Nanobody mutants against Darcynin from Mesoterricola

Target sequence: MKYMVVMTMKFSSAWLAMPREQRNRFNETRLGPILGRYQERVRLRFFDAEAFRADVSDFVLFEFEDPKDYYFLMEELRDTELFTQDWITVKDLFLGIEGGYREFEKEMQHE

Starting nanobody, numbered sequentially along the chain: QVQLVESGGGLVQPGRSLRLSCAASGYNFSGELMAWYRQAPGKQRELVASIYPYGYPYYADSVKGRFTISRDNGKNTVYLQMNSLKPEDTAVYYCNVGSGVYWGQGTQVTVSS

Predicted starting complex, target first:
């Protein structure tokens, strides 16, 4: 069964005021290694949202088959400065199951 | 029709450099993870490096500090700069997009004296 999480977020003024070199260093030394460890278990896709909502700068899609992989990824991210220093604020978080009703119908047909 | 075409492989002496390119067509991968994998004879394919659209590069420990991944989203292309090449880097190098969804045909890199 495949799951999707949609996470909407806004980058804080503290993050945006940070020099670009410092942001790049964080991305390369902290964020990249974490995302790389999960890249075959959780597929991430990034979307710019600034032009469409004032309170959301970005959203990310997380696709996974095992909720444990998503949960462990989020635990590692939560320990980074993104969360401990409030560099991002999560606005909404939605979980869905891809084709859940279709899977239910198949199970009922096969008893 | 999605195509990934790798180029830049070859035979080089240890300590030299190569630059791999992977041009994607038939789909816009600007929102996707792009990666390089390699497979040596008799071994499993292994992740070498990956990069998301906004950065966040990842490197396998065996190549960290020697290889640099980059991408040009406007050209739908990912690059791998391979410096200080070692015989252990000998493999077929594969371009991958979308976390394993699309694969190139591979380019041979051979490092030997």
């Amino acid at each position: 069964m495949k799951y999707m999480v949609v996470m909407t977020m806004k980058f804080s003024s503290a993050w945006l005021a940070m020099p670009r070199e410092q942001r790049n260093r964080f991305n390369e030394t902290r964020l990249g290694p974490i995302l790389g460890r999960y890249q075959e278990r959780v597929r991430l896709r990034f979307f710019d949202a600034e032009a469409f909502r004032a309170d959301v700068s970005d959203f990310v899609l997380f696709e996974f088959e095992d909720p444990k992989d998503y949960y462990f990824l989020m635990e590692e991210l939560r320990d980074t400065e993104l969360f401990t220093q409030d560099w991002i604020t999560v606005k909404d978080l939605f979980l869905g199951i891809e084709g859940g009703y279709r899977e239910f119908e198949k199970e009922m047909q096969h008893e | 029709q999605v195509q990934l075409v790798e180029s830049g492989g070859g035979l080089v002496q240890p300590g030299r450099s190569l630059r791999l390119s992977c041009a994607a067509s038939g789909y816009n991968f600007s929102g996707e993870l792009m990666a390089w994998y390699r497979q040596a004879p008799g071994k499993q394919r292994e992740l070498v490096a990956s990069i998301y659209p906004y950065g966040y590069p990842y490197y396998a420990d065996s190549v960290k500090g020697r290889f640099t991944i980059s991408r040009d989203n406007g050209k739908n292309t990912v690059y791998l700069q391979m410096n200080s090449l070692k015989p252990e880097d000998t493999a077929v190098y594969y371009c991958n997009v979308g976390s394993g969804v699309y694969w190139g045909q591979g380019t041979q890199v051979t490092v030997s004296s």

Nothing here rests on binding measurements; all structures and effects are predictions.

Mutant 1. The binder received alanine in place of Gly98, a CDR3 residue that only grazed target Arg43. The substitution was predicted to be roughly neutral for affinity, and the starting design remained the current lead. Ala98 stayed just as marginal, although the binder's framework Tyr37 settled against target Glu40. The added methyl group probably had little within reach.

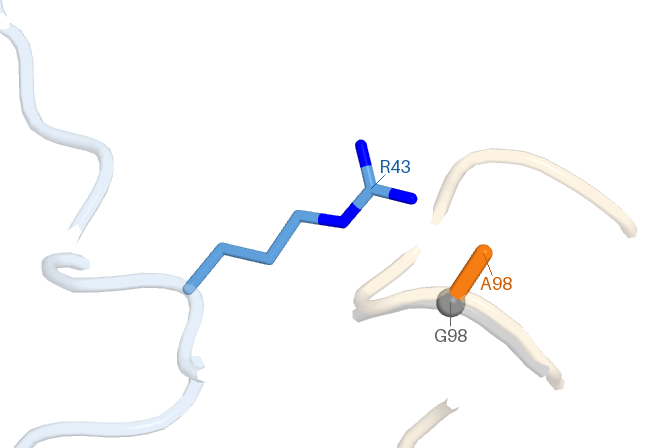
Alanine in place of Gly98 near target Arg43, with the old side chain gray, the new one orange and target residues blue. In every panel, a dashed line is a polar contact in that particular model; some don't hold up in repeat predictions, and the text doesn't count them.

Mutant 2. This had phenylalanine in place of Tyr56, whose ring in CDR2 lay against target Asn27, Leu31, Leu35 and Phe46. The binder was a stronger predicted hit and became the current lead. Phe56 kept the same neighbors, so the contacts alone did not explain the gain. This largely hydrophobic patch between helix and strand may have slightly preferred a ring without a hydroxyl.

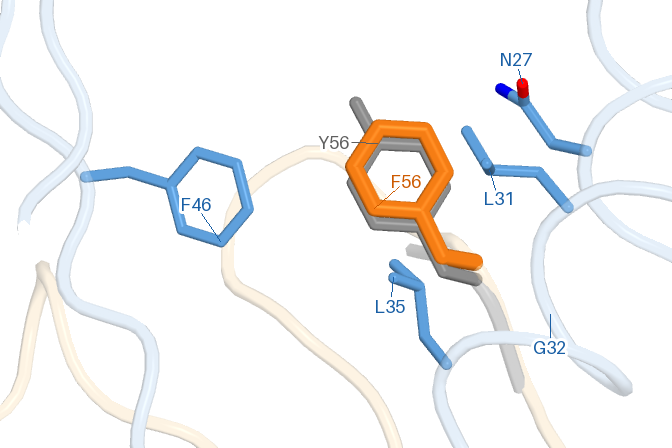
Phenylalanine in place of Tyr56, with target Asn27, Leu31, Leu35 and Phe46.

Mutant 3. Tyrosine in place of Leu33 was combined with isoleucine in place of Tyr52. In CDR1, Leu33 had rested against target Gln39; in CDR2, Tyr52 had covered target Leu35, Leu44 and Phe46. The pair greatly weakened predicted binding, and the complex could not be modelled reliably. Crowding near Gln39 or loss of the broad ring could each have been responsible.

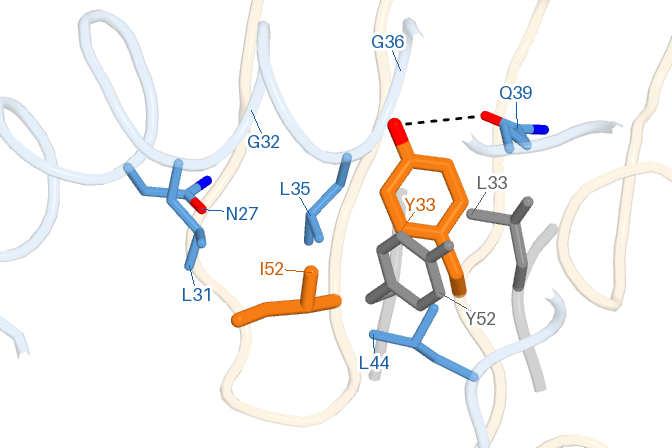
Tyrosine in place of Leu33 and isoleucine in place of Tyr52, with target Leu35, Gln39 and Leu44.

Mutant 4. Next came isoleucine in place of Leu33 and tyrosine in place of Ser50. Both original residues met target Gln39, the CDR2 serine through a hydrogen bond. Predicted affinity fell far below that of the current lead, and the binder's position became uncertain. A tyrosine may have been too large for the serine's space, though the isoleucine could also have contributed.

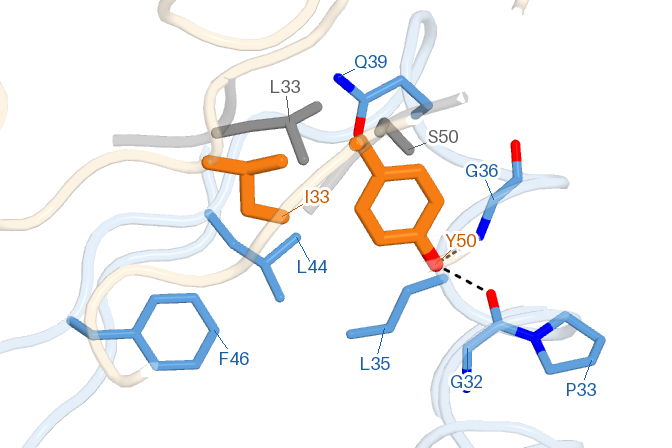
Isoleucine in place of Leu33 and tyrosine in place of Ser50, with target Leu35, Gly36 and Gln39.

Mutant 5. This carried leucine in place of Tyr52 and glycine in place of Tyr58. Tyr52 had covered target Leu35, Leu44 and Phe46, while Tyr58, also in CDR2, had lain along the target helix at Gly32, Pro33 and Gly36. The substitutions sharply reduced predicted affinity, leaving no trustworthy arrangement. Glycines expose a flat stretch of helix that suits a ring, and the binder's Gly58 would presumably have left it bare.

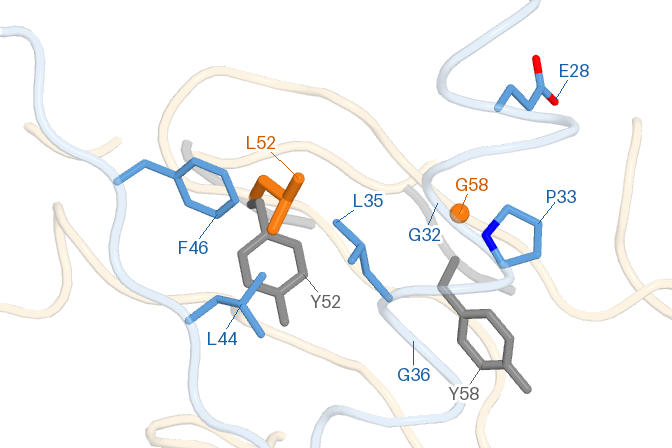
Leucine in place of Tyr52 and glycine in place of Tyr58, with target Gly32, Pro33, Leu35, Gly36 and Phe46.

Mutant 6. Leucine in place of Tyr52 was then tried alone, at the same hydrophobic patch. This binder was a weaker predicted hit than the current lead. Leu52 still touched target Leu35 and Phe46 but not Leu44, and the binder's Phe56 lost contact with target Phe46. Leucine was probably too short to fill the site. The loss was smaller than in mutant 5, implying that Gly58 had added damage there.

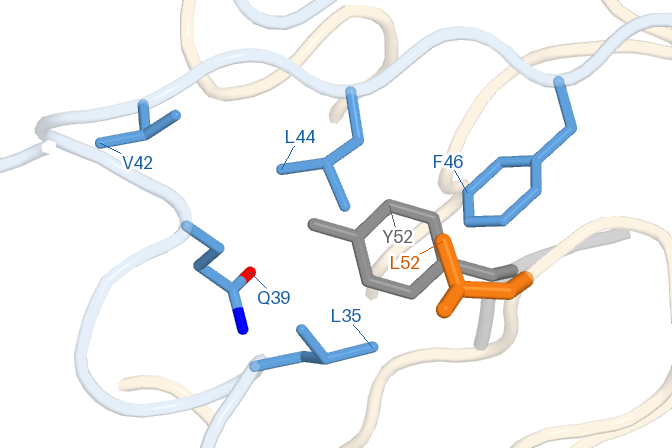
Leucine in place of Tyr52, with target Leu35, Leu44 and Phe46.

Mutant 7. The mutation was histidine in place of Phe56, the ring against target Asn27, Leu31, Leu35 and Phe46. It weakened predicted binding. His56 gained a hydrogen bond to Asn27 and kept both leucines as neighbors, but no longer reached Phe46. The polar interaction apparently did not repay the loss of a larger, more hydrophobic ring.

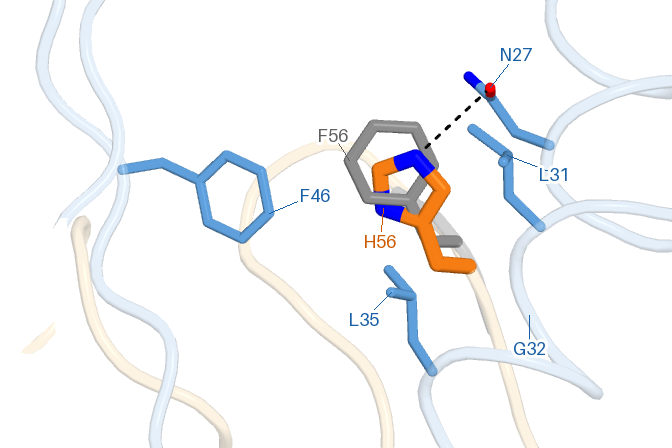
Histidine in place of Phe56, with target Asn27, Leu31, Leu35 and Phe46.

Mutant 8. Tyrosine in place of Phe56, at that same site, came with histidine in place of Ser99. The CDR3 serine had touched target Arg43 and hydrogen-bonded to the backbone of target Gln39. Predicted affinity about matched the current lead, which was retained. Tyr56 kept the ring's contacts, and His99 kept Arg43 but lacked the hydrogen bond. A backbone hydrogen bond between binder Gly31 and target Phe46 also disappeared. Given mutant 2, histidine may have offset a cost of tyrosine, though the contacts did not show how.

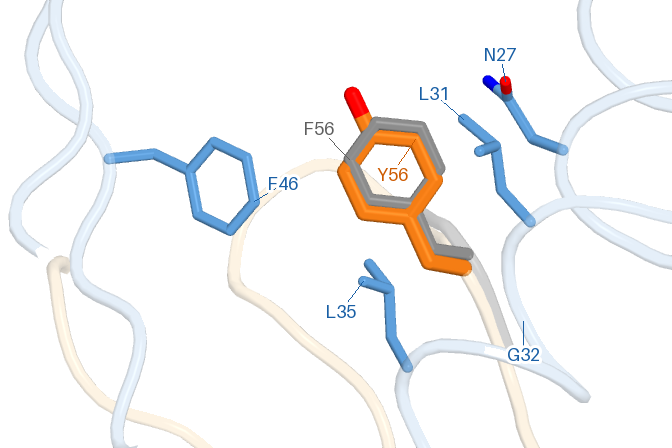
Tyrosine in place of Phe56, with target Asn27, Leu31, Leu35 and Phe46.

Mutant 9. Here tyrosine in place of Phe56 was paired with glycine in place of Tyr58, altering the rings beside target Leu31 and Pro33, respectively. The substitutions were predicted to reduce affinity severely, and no dependable complex emerged. Since Tyr56 had been tolerated in other designs, stripping the side chain from position 58 was the likelier cause.

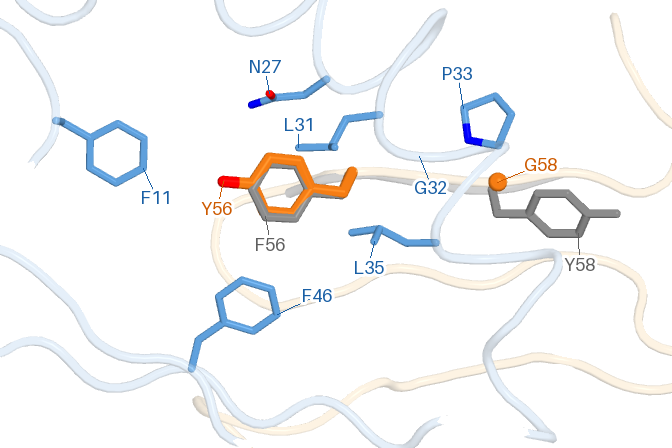
Tyrosine in place of Phe56 and glycine in place of Tyr58, with target Leu31, Gly32, Pro33 and Phe46.

Mutant 10. This had lysine in place of Tyr54 and tryptophan in place of Ser99. Tyr54, in CDR2, had touched target Phe46 and Asp58 and hydrogen-bonded to target Asp48 and Asp58; Ser99 had met target Arg43 and the Gln39 backbone. The binder was a stronger predicted hit and became the current lead. Lys54 formed salt bridges with both aspartates while staying against Phe46. Trp99 preserved the serine's interactions and also reached target Leu44. Meanwhile, binder Glu32 lost its salt bridge to target Arg43 and its contact with target Arg45, and binder Gly31 lost its backbone bond to Phe46. Charge complementarity, added buried surface or both could have outweighed these losses.

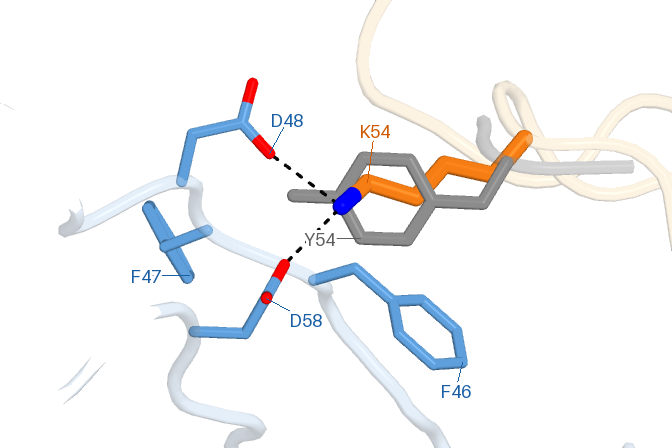
Lysine in place of Tyr54, with target Phe46, Asp48 and Asp58.

Mutant 11. Valine in place of Leu33 and leucine in place of Ser50 again changed the residues flanking target Gln39. The pair drastically weakened predicted binding, and the binder could not be placed with confidence. Leucine cannot reproduce the serine's hydrogen bond, and valine has less reach than Leu33; either might have mattered.

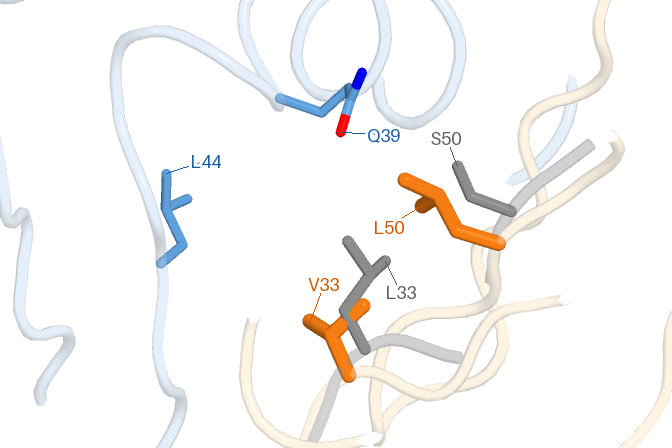
Valine in place of Leu33 and leucine in place of Ser50, with target Gln39 and Leu44.

Mutant 12. This carried alanine in place of Tyr52 and valine in place of Phe56, the rings that shared target Leu35 and Phe46. Predicted affinity dropped far below the current lead, with no convincing binding geometry. Such small side chains probably left much of the hydrophobic patch uncovered.

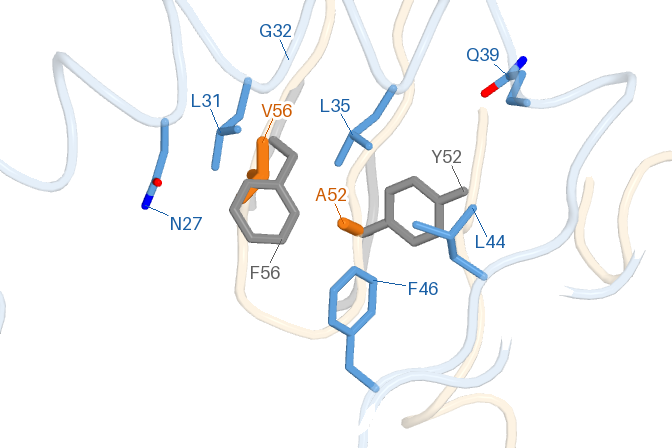
Alanine in place of Tyr52 and valine in place of Phe56, with target Leu31, Leu35, Leu44 and Phe46.

Mutant 13. Asparagine in place of Phe56 accompanied isoleucine in place of Pro57. The ring had occupied the site around target Leu31 and Leu35, and the CDR2 proline had touched target Glu28. The substitutions greatly reduced predicted affinity, and the modelled placement was unreliable. A small amide seemed a poor match for the leucines, and removing proline may also have loosened the loop.

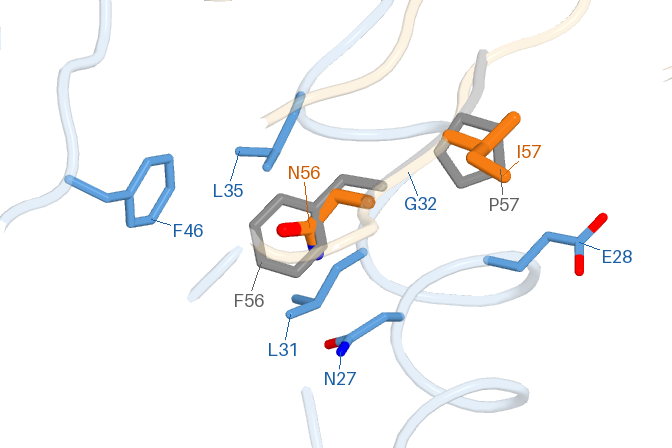
Asparagine in place of Phe56 and isoleucine in place of Pro57, with target Asn27, Glu28, Leu31 and Leu35.

Mutant 14. The mutations were leucine in place of Tyr58, which had covered target Pro33 and Gly36, and tyrosine in place of Trp99, which had met target Gln39, Arg43 and Leu44. This binder was a far weaker predicted hit, without a credible docked position. Position 99 had already accommodated serine, histidine and tryptophan, so suspicion fell more on the loss of the flat ring at 58.

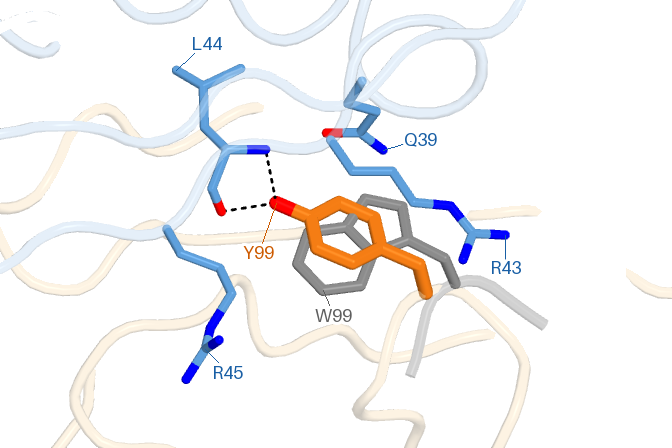
Tyrosine in place of Trp99, with target Gln39, Arg43 and Leu44.

Mutant 15. Valine in place of Leu33, beside target Gln39, was joined by histidine in place of Tyr52, over target Leu35, Leu44 and Phe46. Together they severely weakened predicted binding and left the binding mode unresolved. Histidine may have been too small and polar for the patch, but valine had also been present in mutant 11 and could have shared the blame.

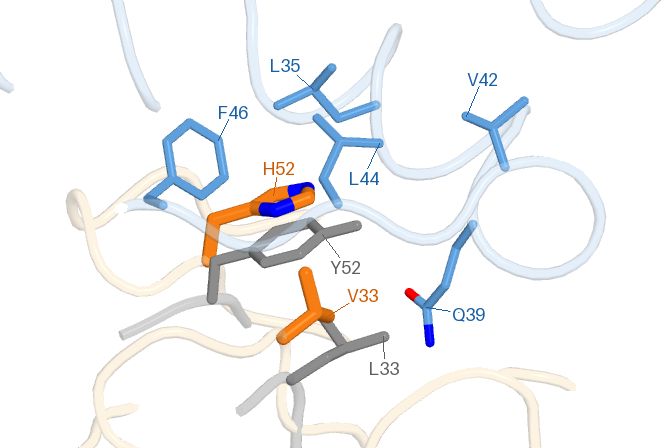
Valine in place of Leu33 and histidine in place of Tyr52, with target Leu35, Gln39, Leu44 and Phe46.

Mutant 16. This had methionine in place of Tyr52, at the same patch, and alanine in place of Pro57, next to target Glu28. Predicted affinity decreased steeply relative to the current lead, and no reliable complex was obtained. Both mutations replaced a rigid ring with a more flexible residue, which may have left CDR2 less well shaped for the target.

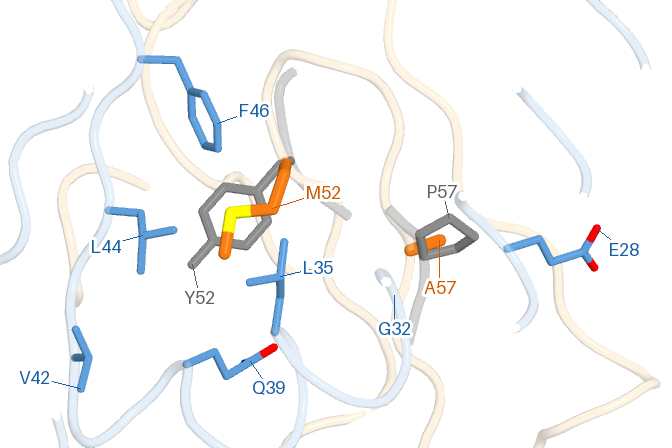
Methionine in place of Tyr52 and alanine in place of Pro57, with target Glu28, Leu35, Leu44 and Phe46.

Mutant 17. Phenylalanine in place of Tyr52 was combined with leucine in place of Tyr58, changing the rings against target Leu44 and Pro33, respectively. The substitutions were predicted to cut affinity heavily, and the binder's orientation was doubtful. Leu58, shared with mutant 14, was the more obvious suspect, although a role for the hydroxyl of Tyr52 could not be excluded.

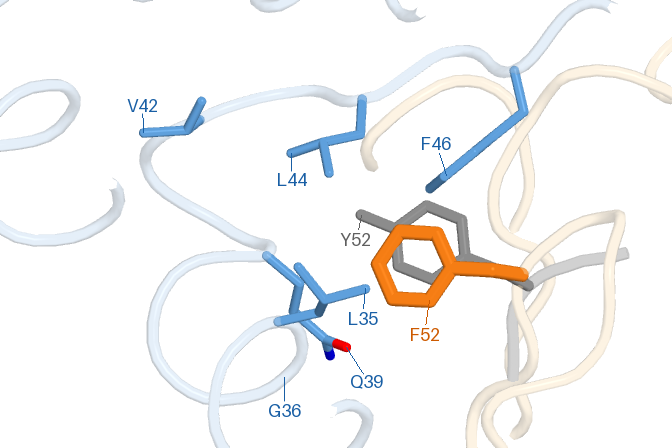
Phenylalanine in place of Tyr52, with target Leu35, Leu44 and Phe46.

Mutant 18. This carried aspartate in place of Phe29 in CDR1 and serine in place of Pro53 in CDR2, neither of which had touched the target consistently. The binder was a stronger predicted hit and became the current lead. The new residues made no lasting contact either. However, binder Glu32 regained target Arg45 and hydrogen-bonded to the backbone of target Phe46, while binder Tyr52 lost target Leu35. The benefit was probably indirect, through loop shape, and could not be assigned to either mutation.

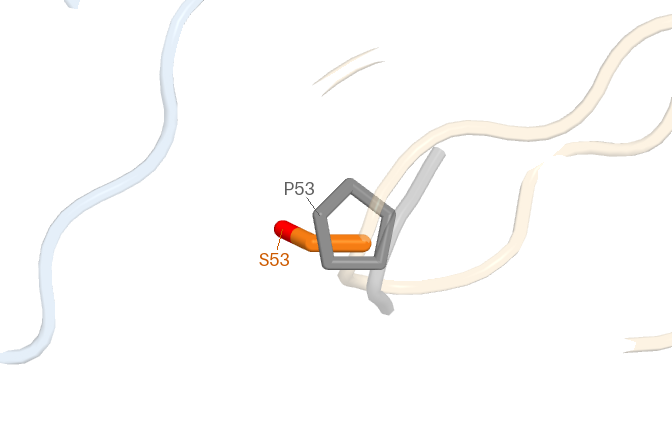
Serine in place of Pro53, with no target residue near enough to be drawn.

Mutant 19. Methionine in place of Tyr52 came with phenylalanine in place of Tyr58. Tyr52 had been touching target Leu44 and Phe46, and Tyr58 target Pro33, Gly36 and Arg37. The pair greatly weakened predicted binding, so the current lead stood. Met52 touched Leu35 and Phe46 but missed Leu44, as Leu52 had, while Phe58 kept Pro33 and Gly36 but lost Arg37. The reach of either tyrosine may have mattered.

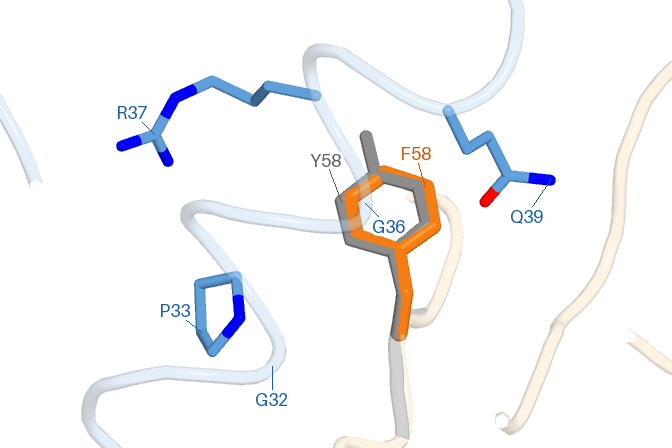
Phenylalanine in place of Tyr58, with target Pro33, Gly36 and Arg37.

The best design was mutant 18, which carried Asp29, Ser53, Lys54, Phe56 and Trp99. Its interface was modelled with confidence, and its predicted binding was far better than that of the starting nanobody.

Final sequence: QVQLVESGGGLVQPGRSLRLSCAASGYNDSGELMAWYRQAPGKQRELVASIYSKGFPYYADSVKGRFTISRDNGKNTVYLQMNSLKPEDTAVYYCNVGWGVYWGQGTQVTVSS

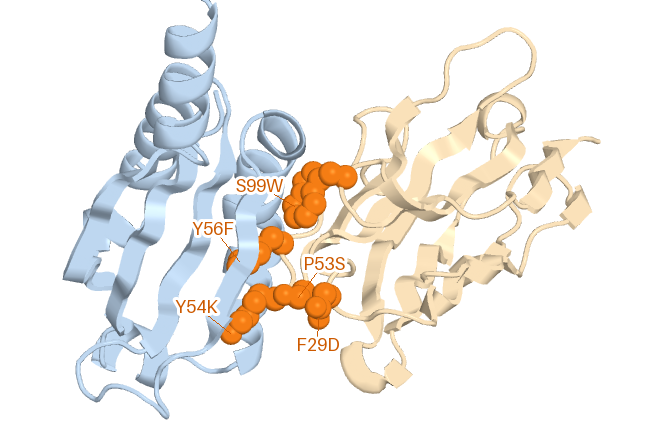
The final complex, with the target pale blue, the binder pale orange and side chains that differ from the start shown as orange spheres.

Overall, the predictions favored an aromatic CDR2 spread across the target's helix and neighboring strand. Binder position 56 did best with phenylalanine against target Leu31, Leu35 and Phe46, and tolerated tyrosine. Position 52 favored tyrosine reaching target Leu44 and Phe46, and position 58 favored tyrosine along target Pro33, Gly36 and Arg37. Every mutant that replaced either tyrosine lost ground, though only leucine at 52 was tested alone.

Around this core, the predictions favored lysine at binder position 54, facing target Asp48 and Asp58, together with tryptophan at 99, beside target Arg43 and the Gln39 backbone. The noncontacting Asp29 and Ser53 were likewise favored as a pair, with binder Glu32 meeting the target strand. They also supported keeping Leu33 and a small hydrogen-bonding Ser50 at target Gln39, and Pro57 at target Glu28, although these changed only in double mutants. Framework Tyr37, hydrogen-bonded to target Glu40, was never varied. The changes to avoid, on these predictions, were smaller or aliphatic replacements for the rings at 52, 56 and 58, bulk at 50, and trading hydrophobic coverage at 56 for a hydrogen bond.